An antibody approaching the strands of a hotdog fold faces a mixed chemical problem. Greasy side chains sit among charges and hydroxyl groups, and covering one usually means covering its neighbors. Burying a nonpolar patch can pay well, but any polar group stripped of its water needs a new partner.

The target here is a putative hotdog family 3-hydroxylacyl-ACP dehydratase from Thiohalophilus, possibly just one domain of it: MSLIEQNEIRQRIPHAGDMCLIETVREWSQDAITCISSTHVDAKNPLRHKNQLPMSALIEYGAQAMAIHGSLVNEQQGEPQGGYLAGLKGVRLAEGDLSGIHDKLVIFANKIYSDGKNMIYDFSVSAGETELASGRATVFGGIVTGDQP

The binder is an antibody Fv, which starts as: VH: DVQLQESGPSLVKPSQTLSLTCSVTGDSISRNPWSWIRKFPGNRLEYMGFVHPLGFTQYNPSLKSRISITRDTSKNQYYLDLNSVTTEDTATYYCANYLGTYWGQGTLVTVSA VL: DIVLTQSPATLSVTPGNSVSLSCRASQSIEFLLHWYQQKSHESPRLLIKYGSKLESGIPSRFSGSGSGTDFTLSINSVETEDFGMYFCQQILERISTFGGGTKLEIK

Heavy and light chain residues carry the prefixes H: and L:, while target residues have none. Numbering runs sequentially along each chain and follows no antibody scheme. All structures and binding outcomes here are computational estimates, and none has been measured.

Each variant is built on the current lead and compared with it. At first that is the starting design, which has no reliably modelled position on the target.

Q: What happens with H:H52->L and H:P53->F, neighbors in CDR-H2?

A: Neither original residue has contacts we can trust, and the pair is expected to hurt binding. The variant has no reliable placement either. It makes the loop greasier and removes proline's backbone constraint, but we cannot tell which matters. The starting design stays.

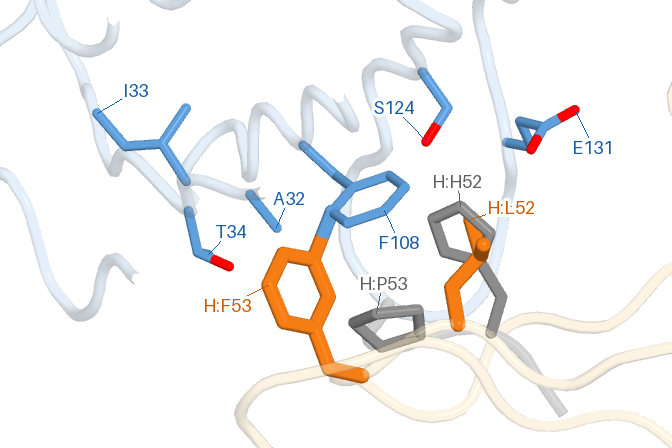
H:H52->L and H:P53->F near target T34, F108 and S124, with old side chains in gray, new ones in orange and target residues in blue. The close-ups each come from a single predicted structure, whose polar contacts are dashed; the discussion ignores those that don't recur across predictions.

Q: What about H:S28->G in CDR-H1 with L:L92->W in CDR-L3?

A: The serine and leucine have no established partners. This variant is a poorer predicted binder, and its position remains uncertain. Glycine adds flexibility and tryptophan adds bulk, but their effects cannot be separated. Both are dropped.

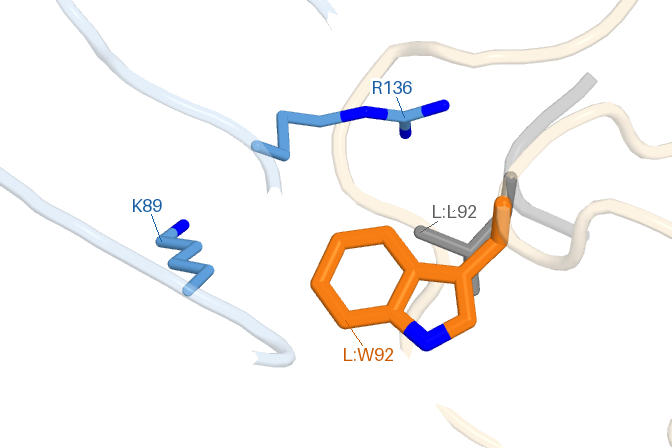
L:L92->W with target K89 and R136.

Q: How does L:F31->T fare in CDR-L1?

A: What the phenylalanine touches is unknown at this stage. Exchanging it for a small, polar side chain is predicted to weaken binding, so it stays. Lost aromatic surface may be the reason, though no dependable complex emerges to confirm that.

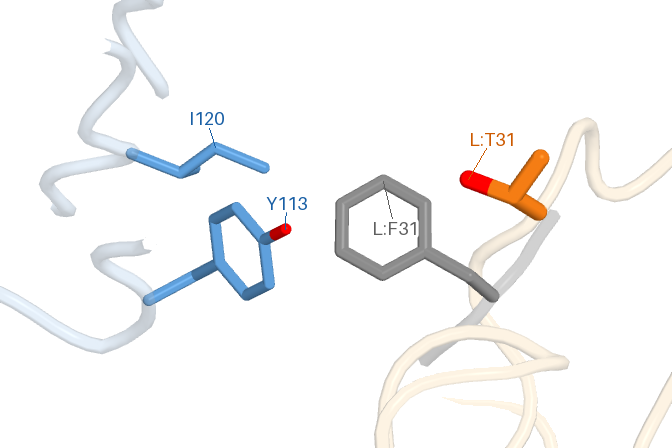
L:F31->T with target Y113 and I120.

Q: What does a negative charge next door do, through L:L32->E?

A: This leucine also has no assignable contacts. The replacement is expected to reduce affinity and is set aside. Glutamate is costly to bury without a partner, but with the docking unresolved, that explanation is a guess.

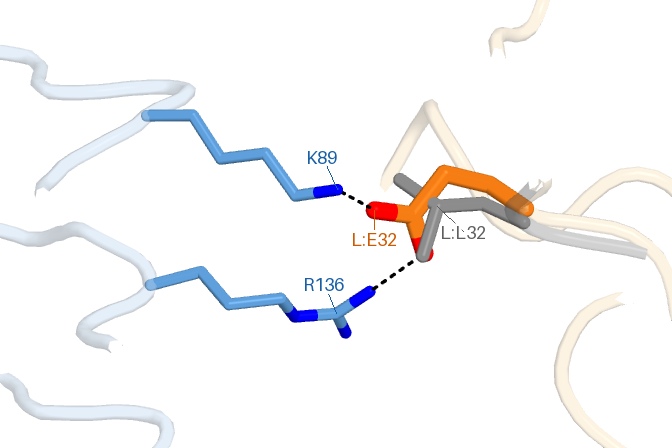
L:L32->E with target K89 and R136, the old binder laid onto the new pose.

Q: What comes of H:S30->N in CDR-H1 and H:L54->M in CDR-H2?

A: Both residues lack known partners, and each replacement roughly preserves polarity. Together they are expected to hurt binding. The model still cannot place the Fv with confidence, so contacts offer no explanation, and neither is kept.

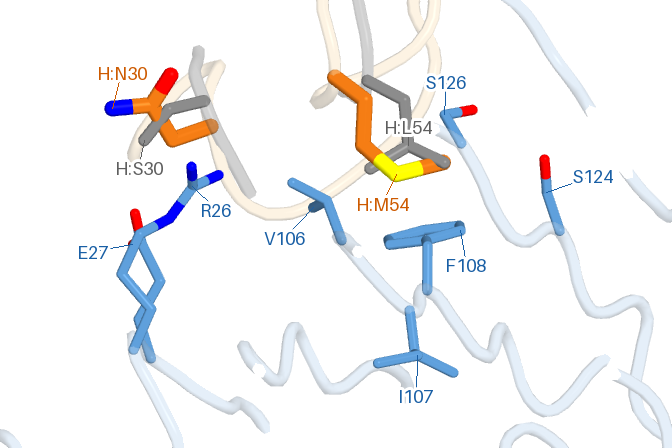
H:S30->N and H:L54->M with target E27, V106, F108 and S124.

Q: And H:G55->A in CDR-H2 alongside L:R94->T in CDR-L3?

A: Again there are no trustworthy contacts to start from. The result is a poorer predicted binder with no settled orientation. Alanine restricts the backbone, while threonine gives up arginine's charge and reach, and either could be responsible. The starting design remains the current lead.

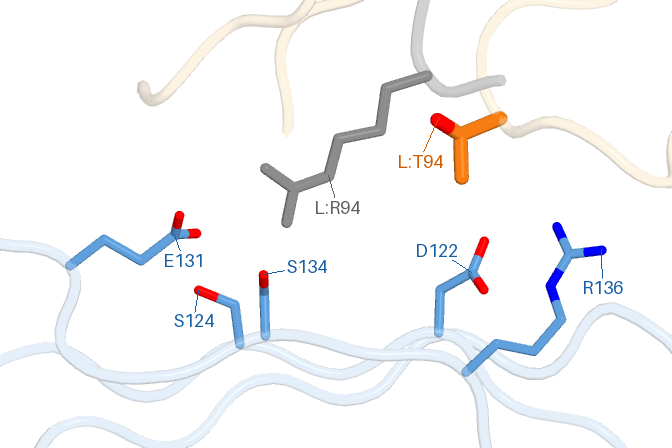
L:R94->T with target D122, S134 and R136.

Q: What is the effect of H:N32->H and H:W34->F in CDR-H1?

A: Neither old residue has a defined place against the target. The pair is predicted to strengthen binding, and the Fv now docks confidently. H:H32 forms a hydrogen bond with S29, while H:F34 makes no consistent target contact.

The histidine ring may hold a polar atom at a suitable distance from the serine, and the smaller aromatic at H:34 may change how the loop sits. Since they arrive together, neither can take sole credit. This variant becomes the current lead.

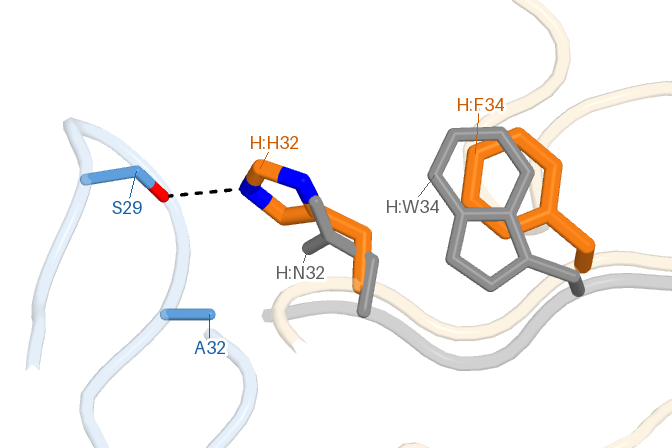
H:N32->H and H:W34->F with target S29 and A32.

Q: How does L:L92->Y change the picture?

A: The leucine hydrogen-bonds to R136 through its backbone. Tyrosine is expected to enhance affinity, and it joins the current lead. It keeps the same backbone bond, so the contacts do not explain the gain. The earlier tryptophan came with a second replacement on a different background, which leaves open whether aromatics in general suit this position.

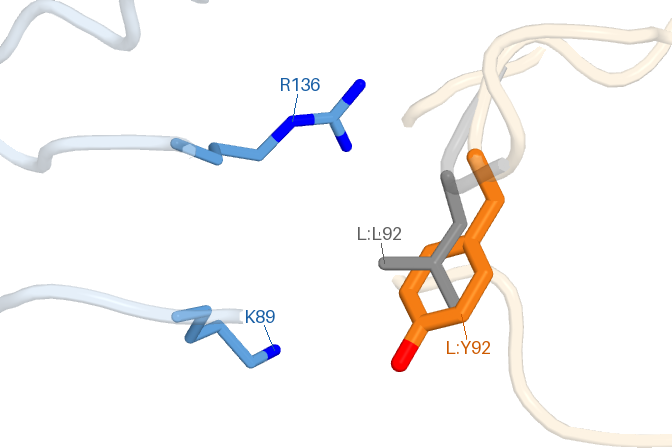
L:L92->Y with target K89 and R136.

Q: What does H:L99->R do in CDR-H3?

A: The leucine rests against D31, an acidic loop residue that could in principle pair with arginine. The replacement is predicted to weaken binding sharply, and the confident docking disappears. A compact nonpolar side chain may fit where a long, charged one cannot. A nearby opposite charge does not guarantee a salt bridge, and the leucine stays.

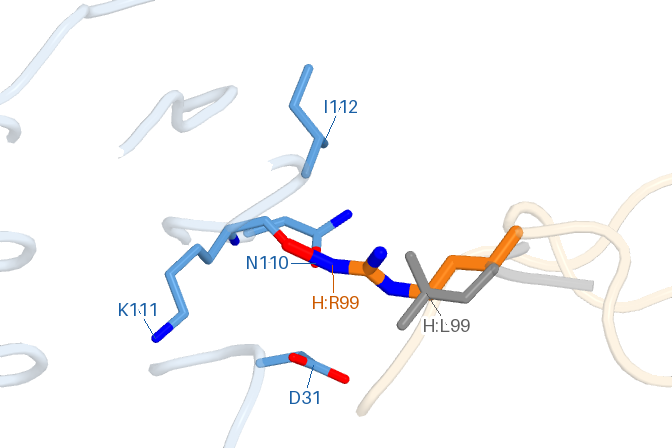
H:L99->R with target D31, N110, K111 and I112.

Q: What about H:Q58->R in CDR-H2?

A: The glutamine has no lasting contact with the target. Arginine makes this a far poorer predicted binder, with no reliable placement, and is discarded. No direct interaction of the glutamine accounts for the loss. The added charge or length might disturb the surroundings, but that is speculation.

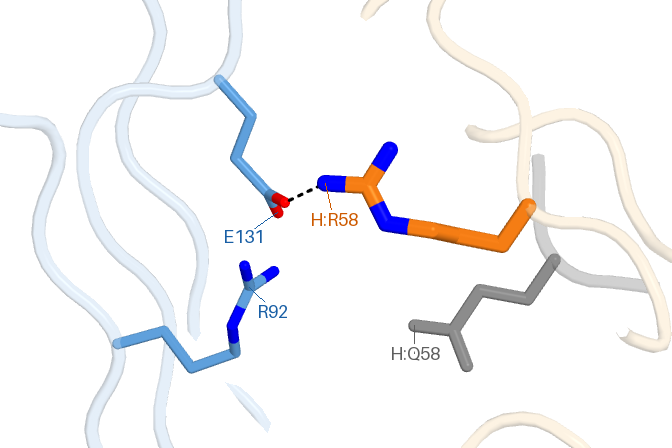
H:Q58->R with target R92 and E131.

Q: How does a larger aromatic, H:F56->W, perform?

A: The phenylalanine in CDR-H2 lies across S126, E129, T130 and E131. Tryptophan is expected to hurt binding badly, and the model loses its hold on the complex. The double ring probably cannot lie against this stretch in the same way without displacing the loop. The current lead keeps phenylalanine.

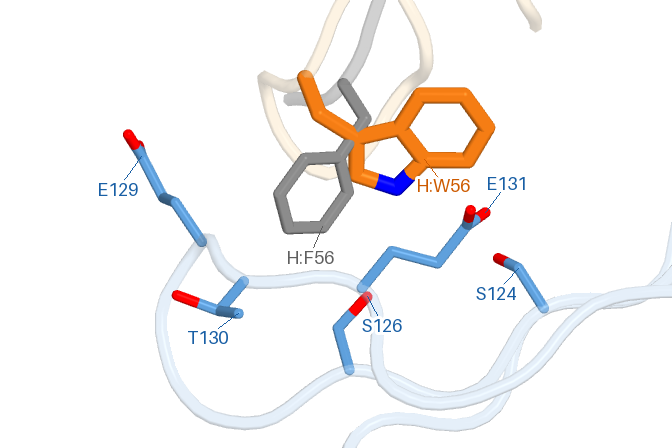
H:F56->W with target S126, E129, T130 and E131.

Q: What happens when H:P53->I is tried alone?

A: The proline sits against the ring of F108. Isoleucine is expected to reduce affinity greatly, and the Fv no longer has a dependable position. Both side chains are nonpolar, so proline's compact shape or its grip on the backbone is probably what counts. That also fits the earlier phenylalanine variant. Proline is retained.

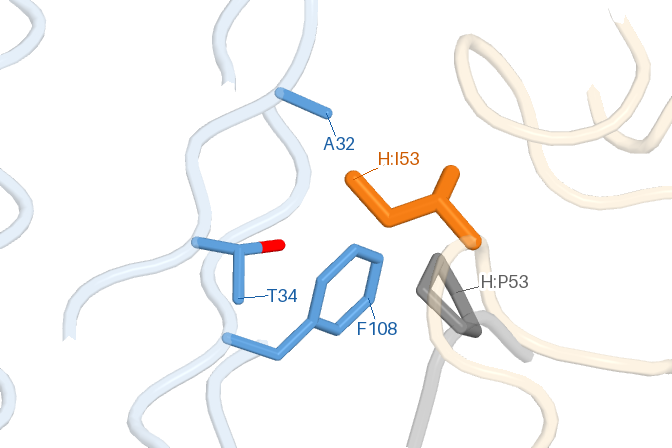
H:P53->I with target A32, T34 and F108.

Q: And the smaller H:P53->V, combined with L:F31->L?

A: The proline touches F108, and the light chain phenylalanine meets Y113 and I120. The combination is predicted to weaken binding severely and leaves the docking uncertain. Valine also lacks proline's ring, while leucine lacks a flat aromatic face to offer Y113. Both ideas agree with earlier variants at these positions, but the blame cannot be divided. The current lead is unchanged.

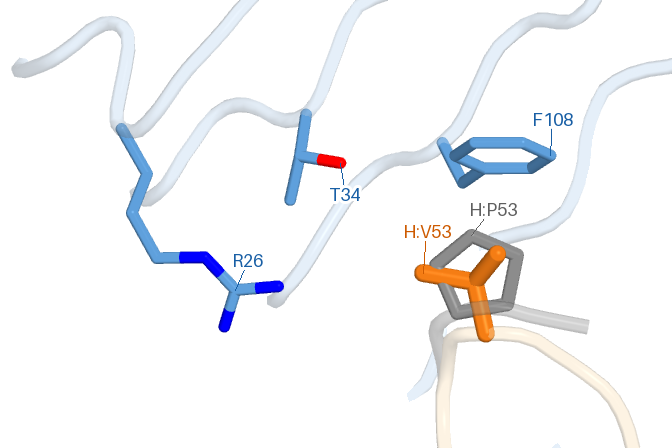
H:P53->V with target R26, T34 and F108.

Q: What follows from H:H52->N together with L:R94->Q?

A: The histidine contacts F108 and S124. The arginine lies against D122, forms a salt bridge with it and hydrogen-bonds to the backbone of G135. This variant is a much better predicted binder and becomes the current lead.

H:N52 keeps the F108 contact and makes a hydrogen bond to S124. L:Q94 gives up the salt bridge and the G135 bond, but stays against D122 and hydrogen-bonds to it. Elsewhere, H:F56 trades E129 and T130 for S124 and S134, and H:Y98 gains contact with I112.

The two neutral amides may let the Fv settle more closely onto the strands while still satisfying polar groups. Of the residues tried earlier, leucine at H:52 could not form such a side-chain bond, and threonine at L:94 may be too short. Every replacement at these two positions came in a pair, however, so their individual contributions are unknown.

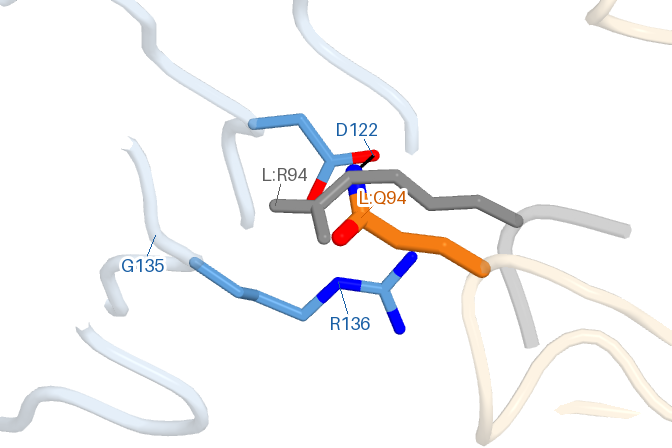
L:R94->Q with target D122, G135 and R136.

Q: What do H:H32->S in CDR-H1 and H:Y98->W in CDR-H3 bring?

A: In the current lead, the histidine hydrogen-bonds to S29 and D31, while the tyrosine touches I112 and hydrogen-bonds to D122. Replacing both is expected to hurt binding substantially.

H:S32 has no stable target contact. H:W98 touches D31, K111 and I112 but loses the bond to D122. The effects spread to CDR-H2, where H:N52 loses its bond to S124, H:L54 leaves V125, and H:F56 shifts from S124 back toward E129 and T130. L:F31 gains contact with I120. The added packing apparently fails to repay the lost hydrogen bonds, though neither replacement is tested alone. Both are rejected.

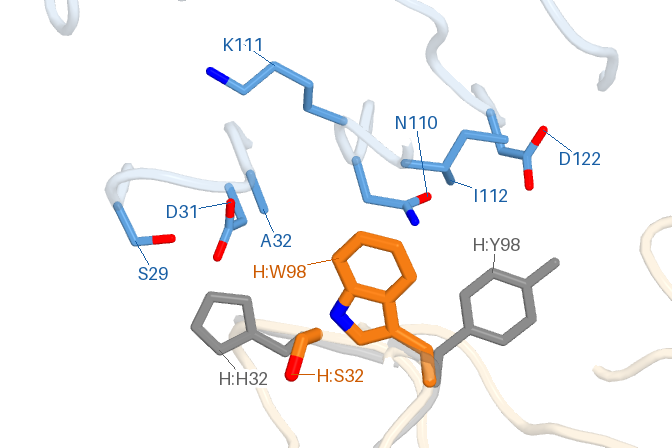
H:H32->S and H:Y98->W with target S29, D31, K111, I112 and D122.

The best design overall carries H:N32->H, H:W34->F, H:H52->N, L:L92->Y and L:R94->Q. It is a far better predicted binder than the start, with a confidently modelled interface. Its sequence is: VH: DVQLQESGPSLVKPSQTLSLTCSVTGDSISRHPFSWIRKFPGNRLEYMGFVNPLGFTQYNPSLKSRISITRDTSKNQYYLDLNSVTTEDTATYYCANYLGTYWGQGTLVTVSA VL: DIVLTQSPATLSVTPGNSVSLSCRASQSIEFLLHWYQQKSHESPRLLIKYGSKLESGIPSRFSGSGSGTDFTLSINSVETEDFGMYFCQQIYEQISTFGGGTKLEIK

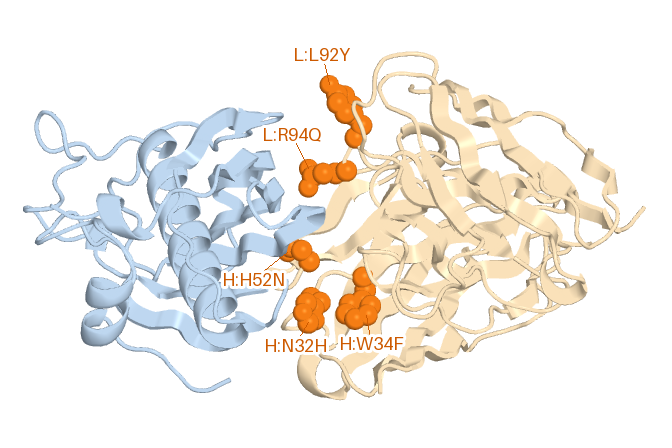
The final complex, with the target in pale blue, the binder in pale orange and side chains that differ from the start as orange spheres.

So what does this target want? The predictions favor snug nonpolar contacts in two regions. Around V106 and F108, H:P33, H:P53 and H:L54 provide compact side chains, with the ring of H:F56 lying alongside on S124 to S126, E131 and S134. Around I112, Y113 and I120, the cover comes from the aromatics H:Y98, L:F31 and L:Y50 and the leucines H:L99 and L:L32.

For the polar groups, the predictions favor mostly neutral hydrogen-bonding partners: histidine at H:32 for S29 and D31, asparagine at H:52 for S124, and tyrosine at H:98 with glutamine at L:94 for D122. L:Y50 bonds to the backbone of I112. The backbones of L:I91 and L:Y92 engage R136, and L:Y92 also lies against K89 and bonds to it through its backbone. H:R31 supplies a salt bridge to E27, although no variant tests its value.

The predictions argue against arginine at H:58 or H:99, glutamate at L:32, tryptophan at H:56, and giving up the proline at H:53 or the aromatic ring at L:31. On this surface they favor side chains sized to their place, with hydrogen bonds preserved, over extra bulk or charge.